Q: What surface of acylphosphatase does this nanobody cover?
Target: MKRRVHVLVYGRVQGVFFRDFTRRQAHRFGVKGWVRNLMDGSVEIMAEGDEENLKLFLDEVRKGPPLAVVEKLDVEWMDFKGEFLDFRITF
Starting nanobody: QVQLVESGGGSVQAGGSLRLSCAASGSISNIILTGWYRQAPGKQRELVAAIYDDGSTNYADFVKGRFTISRDNAKNTVYLQMNSLKPEDTAVYYCKALSLSRDPRGDALDYWGQGTQVTVSS

This is the structural model for those sequences.
């Protein structure tokens, strides 16, 4: 079943390759959407895909790349919209 | 060190047009996104427009079709054509570029310009 998820990632998550790590994990699990750095130091993700693949993707986001320290994820599950054709780093 | 250089700012009357240019002082490899931000006095810097390496674009809602972002790859220059300017468009406009390192241990790099002033008189 296709779903959509909005994620806010808190911790030491900027300047530690998080955006590129997220894009690589999204490609690995067939997840579409985007990732960006927010001004408060968090990382924001919007992602769509198969629910089981989204769960695997979120497991990797929760771990983060080696230099990151993920302290908290705020995850909001939503209905699939079919909005995305790829996964991009954005502004 | 490579830097972005903005140009094309100035003063115009309301309803006028300006074209901003953003050029790199050298080569930046693997740019995936270039954009324009603006900052009015006492306000936070806000995204105006962005263009991806594949040519797709994104605009802030307040642009409402008045501005167009474009790229000339031969000149390595990104432009912001600003039409139908309003006094509330008065701000310093900054160019930003995002580059992805080819090194697997590298980082995404943000490059900023120093800004160009745009002033729109009523």
């Amino acid at each position: 079943m296709k779903r959509r998820v909005h994620v806010l990632v808190y911790g030491r998550v900027q300047g530690v390759f998080f955006r590129d790590f997220t894009r690589r994990q999204a490609h690995r699990f067939g997840v579409k959407g985007w990732v960006r750095n927010l001004m408060d130091g968090s990382v924001e993700i919007m992602a769509e895909g198969d629910e089981e693949n989204l769960k695997l993707f979120l497991d990797e986001v929760r771990k983060g790349p080696p230099l990151a320290v993920v302290e908290k994820l705020d995850v909001e599950w939503m209905d699939f919209k079919g909005e995305f054709l790829d996964f991009r780093i954005t502004f | 060190q490579v830097q972005l250089v903005e140009s094309g700012g100035g003063s115009v009357q309301a309803g006028g047009s300006l074209r901003l240019s953003c050029a790199a002082s050298g080569s930046i490899s693997n740019i995936i996104l270039t954009g324009w931000y603006r900052q009015a006095p006492g306000k936070q810097r806000e995204l105006v427009a962005a263009i991806y390496d594949d040519g797709s674009t994104n605009y802030a809602d307040f642009v409402k079709g008045r501005f167009t972002i474009s790229r000339d790859n031969a000149k390595n220059t990104v432009y912001l054509q600003m039409n139908s300017l309003k006094p509330e468009d008065t701000a310093v406009y900054y160019c930003k570029a995002l580059s992805l390192s080819r090194d697997p241990r590298g980082d995404a790099l943000d490059y900023w310009g120093q800004g160009t002033q745009v002033t729109v008189s009523s």

A: Mainly the target's terminal loop, R88, I89, T90 and F91, plus its loop residue F17 and helical R19. Numbering runs sequentially along each chain. Structures and binding outcomes alike are predictions, with no measurements behind them. Each trial alters the working design, the best so far.

Q: Is Y52L+R105Q+D107E an upgrade over the start?

A: No, it's a predicted downgrade, with no reliable pose. In CDR2, Y52 lies against the target's R88 and hydrogen-bonds to its T90, a bond leucine cannot make. CDR3's R105 and D107 also touch the target's F17, so blame is uncertain.

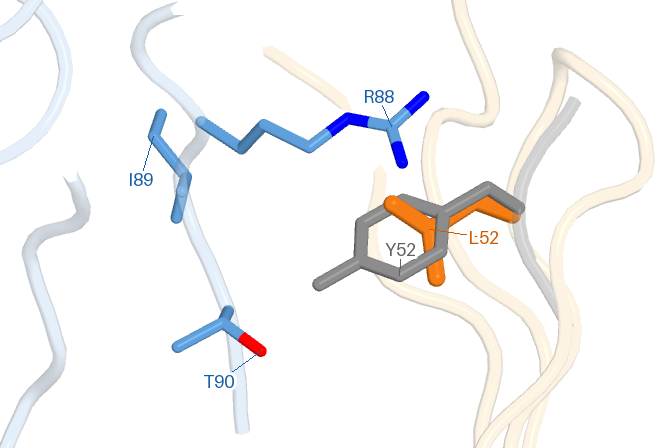
Y52L overlaid on the earlier pose near R88, I89 and T90, with the old side chain gray, the new orange and target residues blue. Only one of the repeated predictions is pictured each time, with dashes for its possible hydrogen bonds; the discussion ignores those that don't recur across predictions.

Q: Should I worry about D54E+D107L?

A: Yes, binding is predicted to worsen, and placement is uncertain. Glutamate keeps the charge of CDR2's D54, but its length may upset the salt bridge to the target's R88. Leucine also removes the charge at binder position 107.

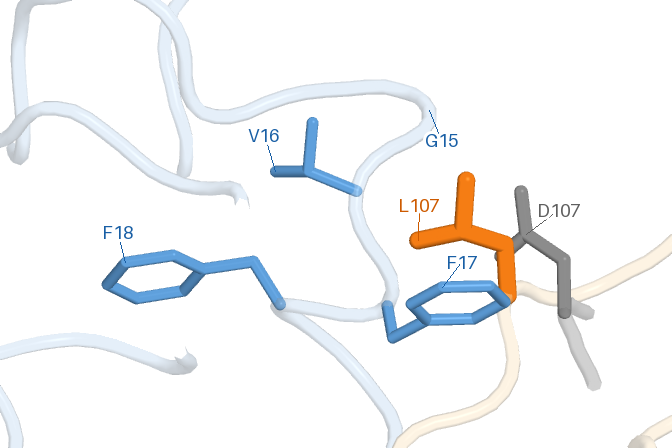
D107L overlaid on the earlier pose near target V16, F17 and F18.

Q: Good or bad for binding: Y52L+K96N?

A: Bad, by prediction, and no dependable pose emerges. Besides losing tyrosine's hydroxyl, the binder shortens CDR3's K96, whose long chain rests against the target's F91.

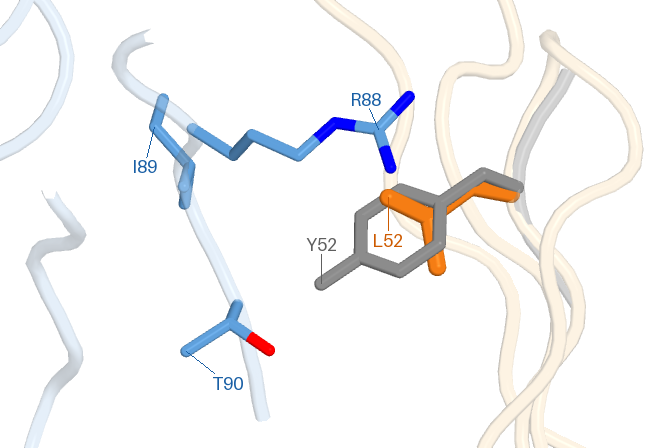
Y52L overlaid on the earlier pose near target R88, I89 and T90.

Q: Keep or cut G35S+D107F+D110L?

A: Cut; computed binding worsens, without a settled pose. Leucine cannot preserve the salt bridge from CDR3's D110 to the target's R19, and serine adds bulk where CDR1's G35 grazes the target's F91.

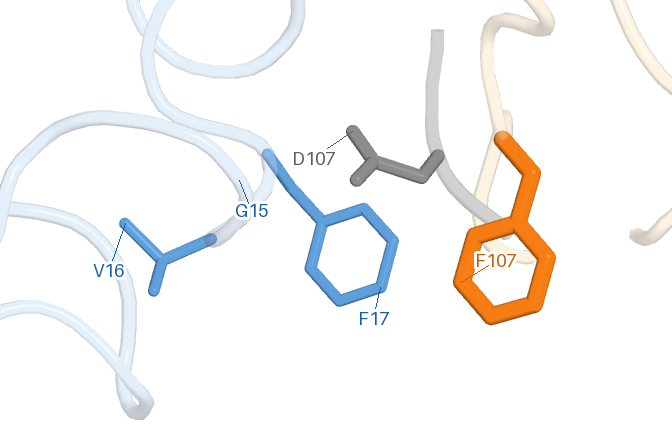
D107F overlaid on the earlier pose near target G15, V16 and F17.

Q: Does L98T+D107S hold the target more firmly?

A: No, less firmly in the model, which cannot place it reliably. CDR3's L98 sits against the target's I89 and F91, hydrophobic partners that a smaller, more polar threonine probably covers poorly.

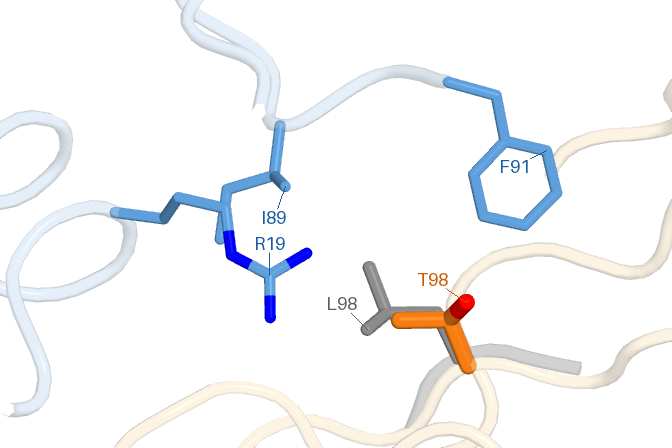
L98T overlaid on the earlier pose near target R19, I89 and F91.

Q: Y52E+K96F: good idea or bad?

A: Bad idea; predicted affinity drops and the pose is unclear. Glutamate could pair with the target's R88, but phenylalanine puts a rigid ring in place of flexible lysine beside its F91. Either change could be responsible.

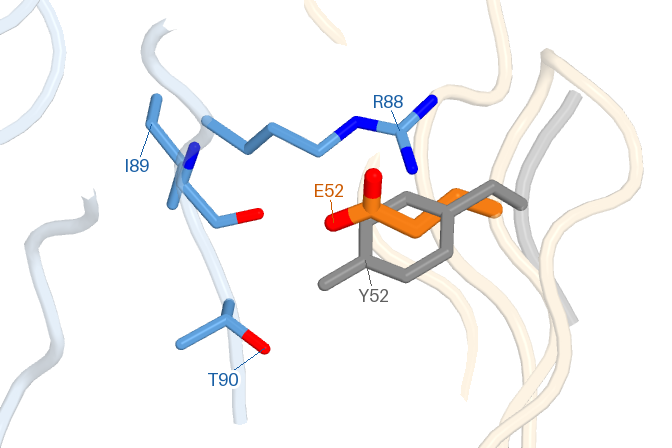
Y52E overlaid on the earlier pose near target R88, I89 and T90.

Q: Is L33K+Y52E an upgrade?

A: Yes, a large predicted upgrade, and both substitutions enter the working design. CDR1's L33 only packs against the target's T90 and F91; lysine still packs on F91 while hydrogen-bonding to its backbone and to T90. Binder E52 forms a salt bridge with the target's R88, which loses its bonds to binder D54 and S56. Framework R45 also reaches the target's M39. The substitutions may cooperate, with lysine replacing tyrosine's bond to T90.

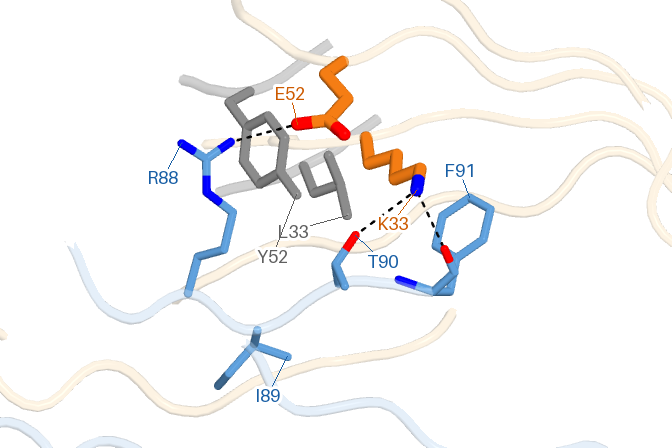
L33K+Y52E beside target R88, I89, T90 and F91.

Q: Might K33L+R102D+R105G wreck binding?

A: Yes, it is predicted to worsen greatly, leaving no trustworthy pose. Leucine forfeits K33's hydrogen bonds to the target's T90 and F91. CDR3's R102 and R105 make little contact, though losing their charge could also matter.

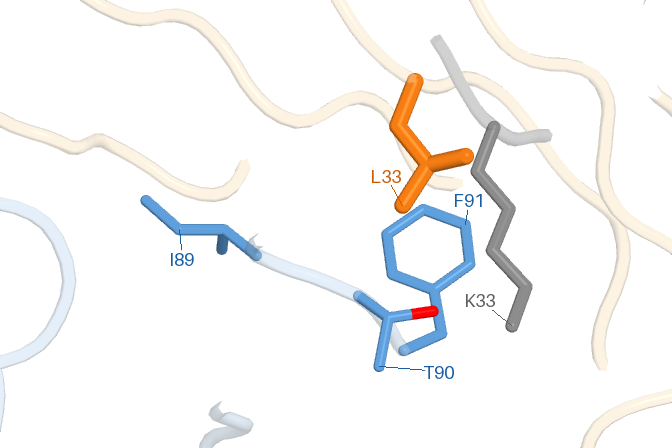
K33L beside target I89, T90 and F91.

Q: Good or bad: G35A+L98A?

A: Very bad, by prediction, with placement unresolved. Binder L98 now spans the target's I89, T90 and F91. Alanine probably leaves a gap there, while the added methyl at binder position 35 may crowd F91.

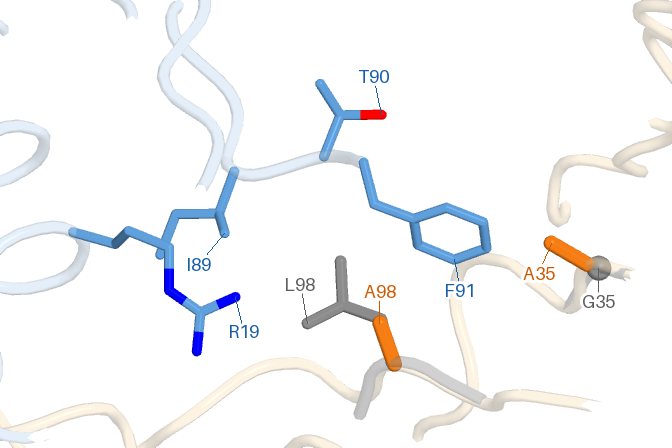
G35A+L98A overlaid on the earlier pose near target I89, T90 and F91.

Q: What's the call on K33G+D107E?

A: Cut; modelled binding worsens and the binder sits differently. Glycine gives up lysine's bonds to the target's T90 and F91 and merely brushes its F17. Binder D107 lies against that F17, whereas E107 finds no lasting partner.

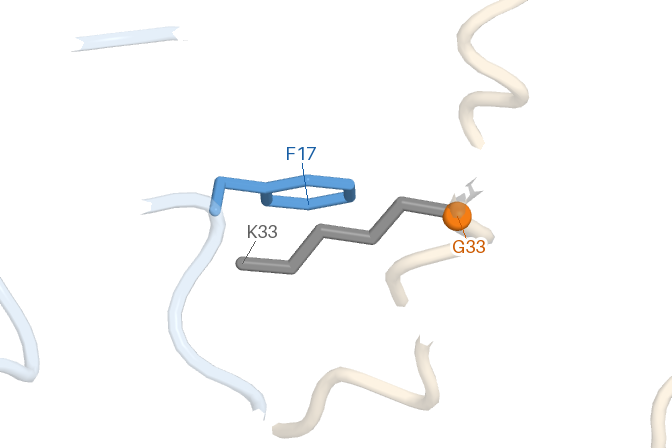
K33G near target F17, with the old binder overlaid on the new pose.

Q: Does L98R+R105S bind more firmly?

A: No, far less firmly in the prediction, with no convincing pose. Arginine brings bulk and charge to L98's hydrophobic seat on the target's I89 and F91. That seems costlier than losing binder R105's glancing contact with the target's R24.

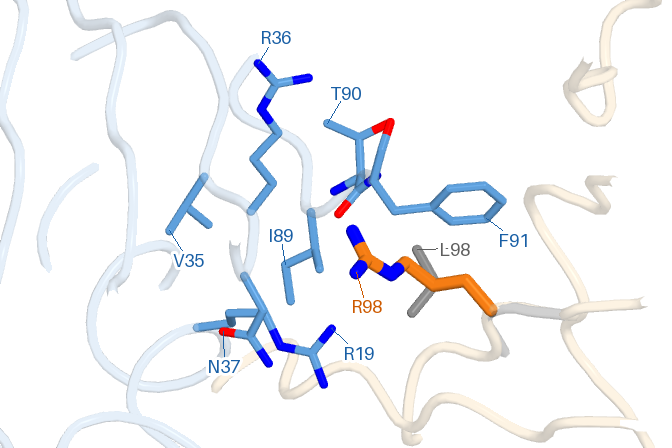
L98R overlaid on the earlier pose near target R19, I89 and F91.

Q: Is K33Y+L100R a good idea?

A: Bad idea; predicted affinity falls steeply and docking is uncertain. Tyrosine probably cannot reproduce lysine's bonds to the target's T90 and F91, and arginine puts charge where CDR3's L100 meets the target's nonpolar I89.

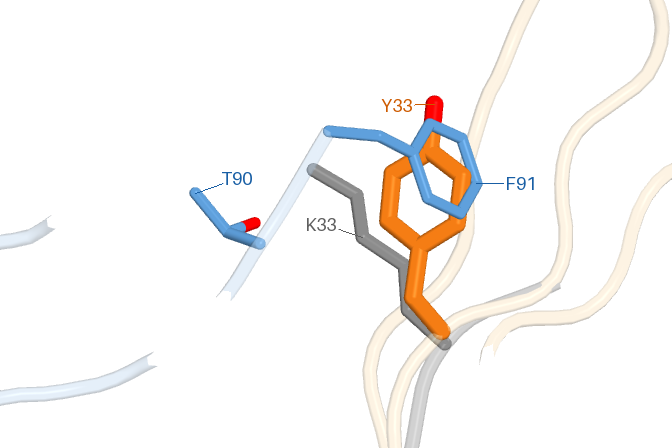
K33Y overlaid on the earlier pose near target T90 and F91.

Q: Is I28T+R105W+D107Y an upgrade?

A: Yes, a predicted upgrade, and all three carry forward. Binder D107 touches the target's F17 but lies close to its similarly charged D20. Neutral tyrosine packs against both, plausibly relieving repulsion, and framework Y37 gains contact with the target's M39. Neither CDR1's T28 nor CDR3's W105 makes steady contact, though tyrosine's share of the gain isn't isolated.

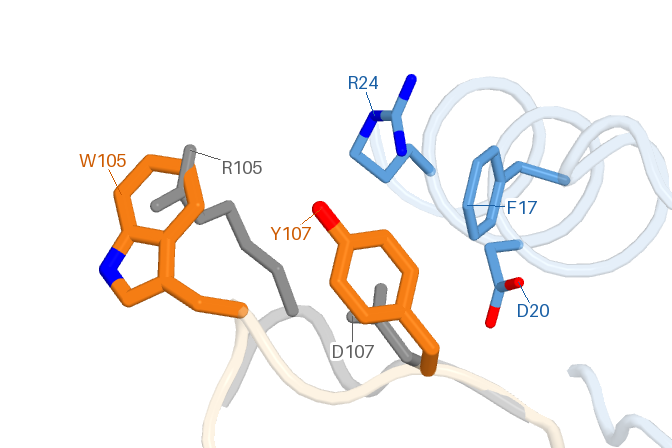
D107Y+R105W near target F17, D20 and R24.

Q: Should K96Y+L98D worry me?

A: Yes, computed binding is much worse, with no clear pose. Aspartate would bury a charge against the target's I89 and F91, while tyrosine replaces the lysine chain flanking that F91.

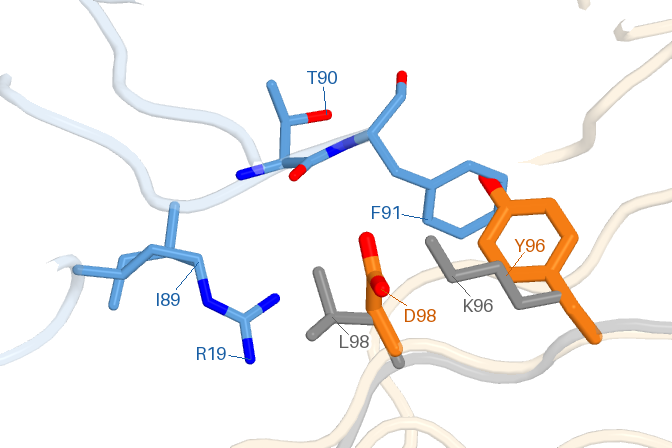
K96Y+L98D overlaid on the earlier pose near target R19, I89 and F91.

Q: Good or bad: T34S+L98M?

A: Very bad, by prediction. Methionine keeps leucine's contacts with the target's I89, T90 and F91, and CDR1's position 34 still skims F91. Framework L47 loses touch with that ring, but the contacts hardly explain so large a drop.

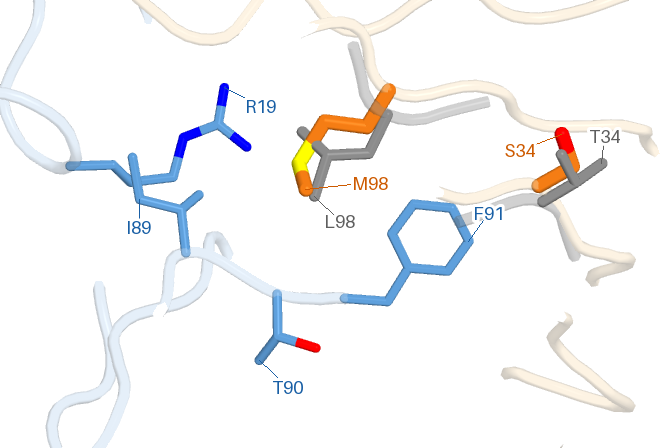
T34S+L98M near target I89, T90 and F91.

Q: Keep or cut A50G+L109I?

A: Keep both in the working design; predicted binding improves. CDR2's A50 packs against the target's F91 and CDR3's L109 grazes its R19, yet neither replacement makes steady contact. Framework Q44 now touches the target's M39 and hydrogen-bonds to its backbone, although binder K96 nears the like charge of target R19. Extra room may let the binder settle differently.

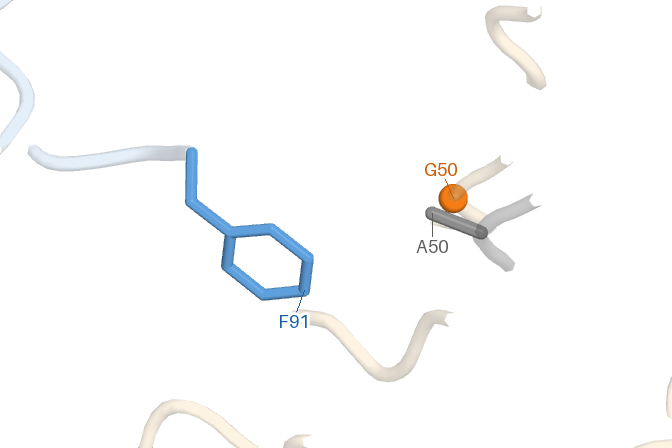
A50G beside target F91.

Q: Does K33F+G35V+A108R grip more firmly?

A: No, far less firmly in the model, and no firm pose appears. Phenylalanine lacks K33's hydrogen-bonding group, and valine may crowd the target's F91. CDR3's A108 touches the target's I89 and bonds through its backbone to target D20, a spot arginine may overfill.

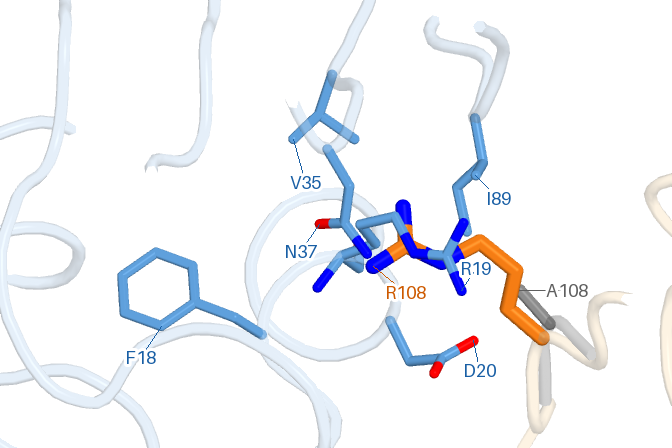
A108R overlaid on the earlier pose near target R19, D20 and I89.

Q: G35N+D110H: good idea or bad?

A: Bad idea; expected affinity plunges and placement is unreliable. Histidine removes the negative charge pairing with the target's R19, and asparagine needs more room than glycine beside its F91.

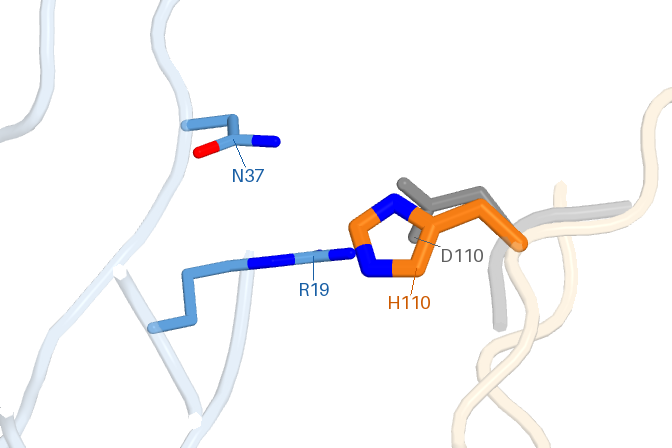
D110H overlaid on the earlier pose near target R19 and N37.

Q: Which design is best overall?

A: The one carrying I28T+L33K+A50G+Y52E+R105W+D107Y+L109I. It is predicted to bind far better than the start, with a confidently modelled interface.
Final sequence: QVQLVESGGGSVQAGGSLRLSCAASGSTSNIIKTGWYRQAPGKQRELVAGIEDDGSTNYADFVKGRFTISRDNAKNTVYLQMNSLKPEDTAVYYCKALSLSRDPWGYAIDYWGQGTQVTVSS

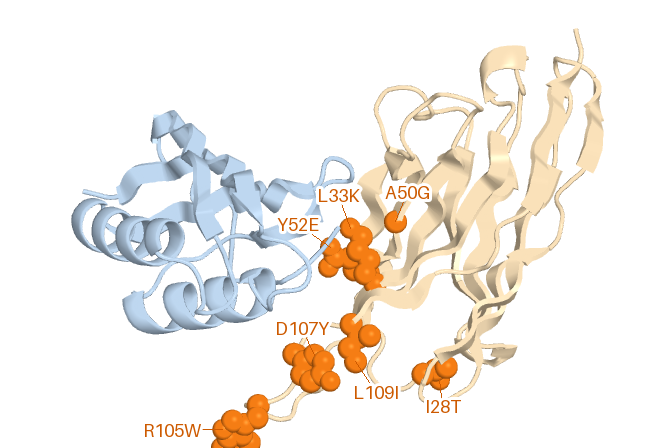
The final complex, target pale blue and binder pale orange, with side chains that differ from the start as orange spheres.

Q: What does this target want from a binder?

A: The predictions favor a close fit around its terminal loop. The binder supplies lysine at 33 to hydrogen-bond with target T90 and F91, together with glutamate at 52 for target R88. Leucines at 98 and 100 cover the target's I89, while binder Y37, L47, K96 and L98 surround its F91.

Beyond that loop, they favor aspartate at binder position 110 for target R19, tyrosine at 107 against target F17, and small alanine at 108. Framework Y37, Q44, R45 and W112 cover the target's M39.

They disfavor enlarging binder G35, losing K33 or D110, putting a ring at 96, and replacing L98, even with methionine. Since every substitution comes with others, these preferences are inferences from combinations.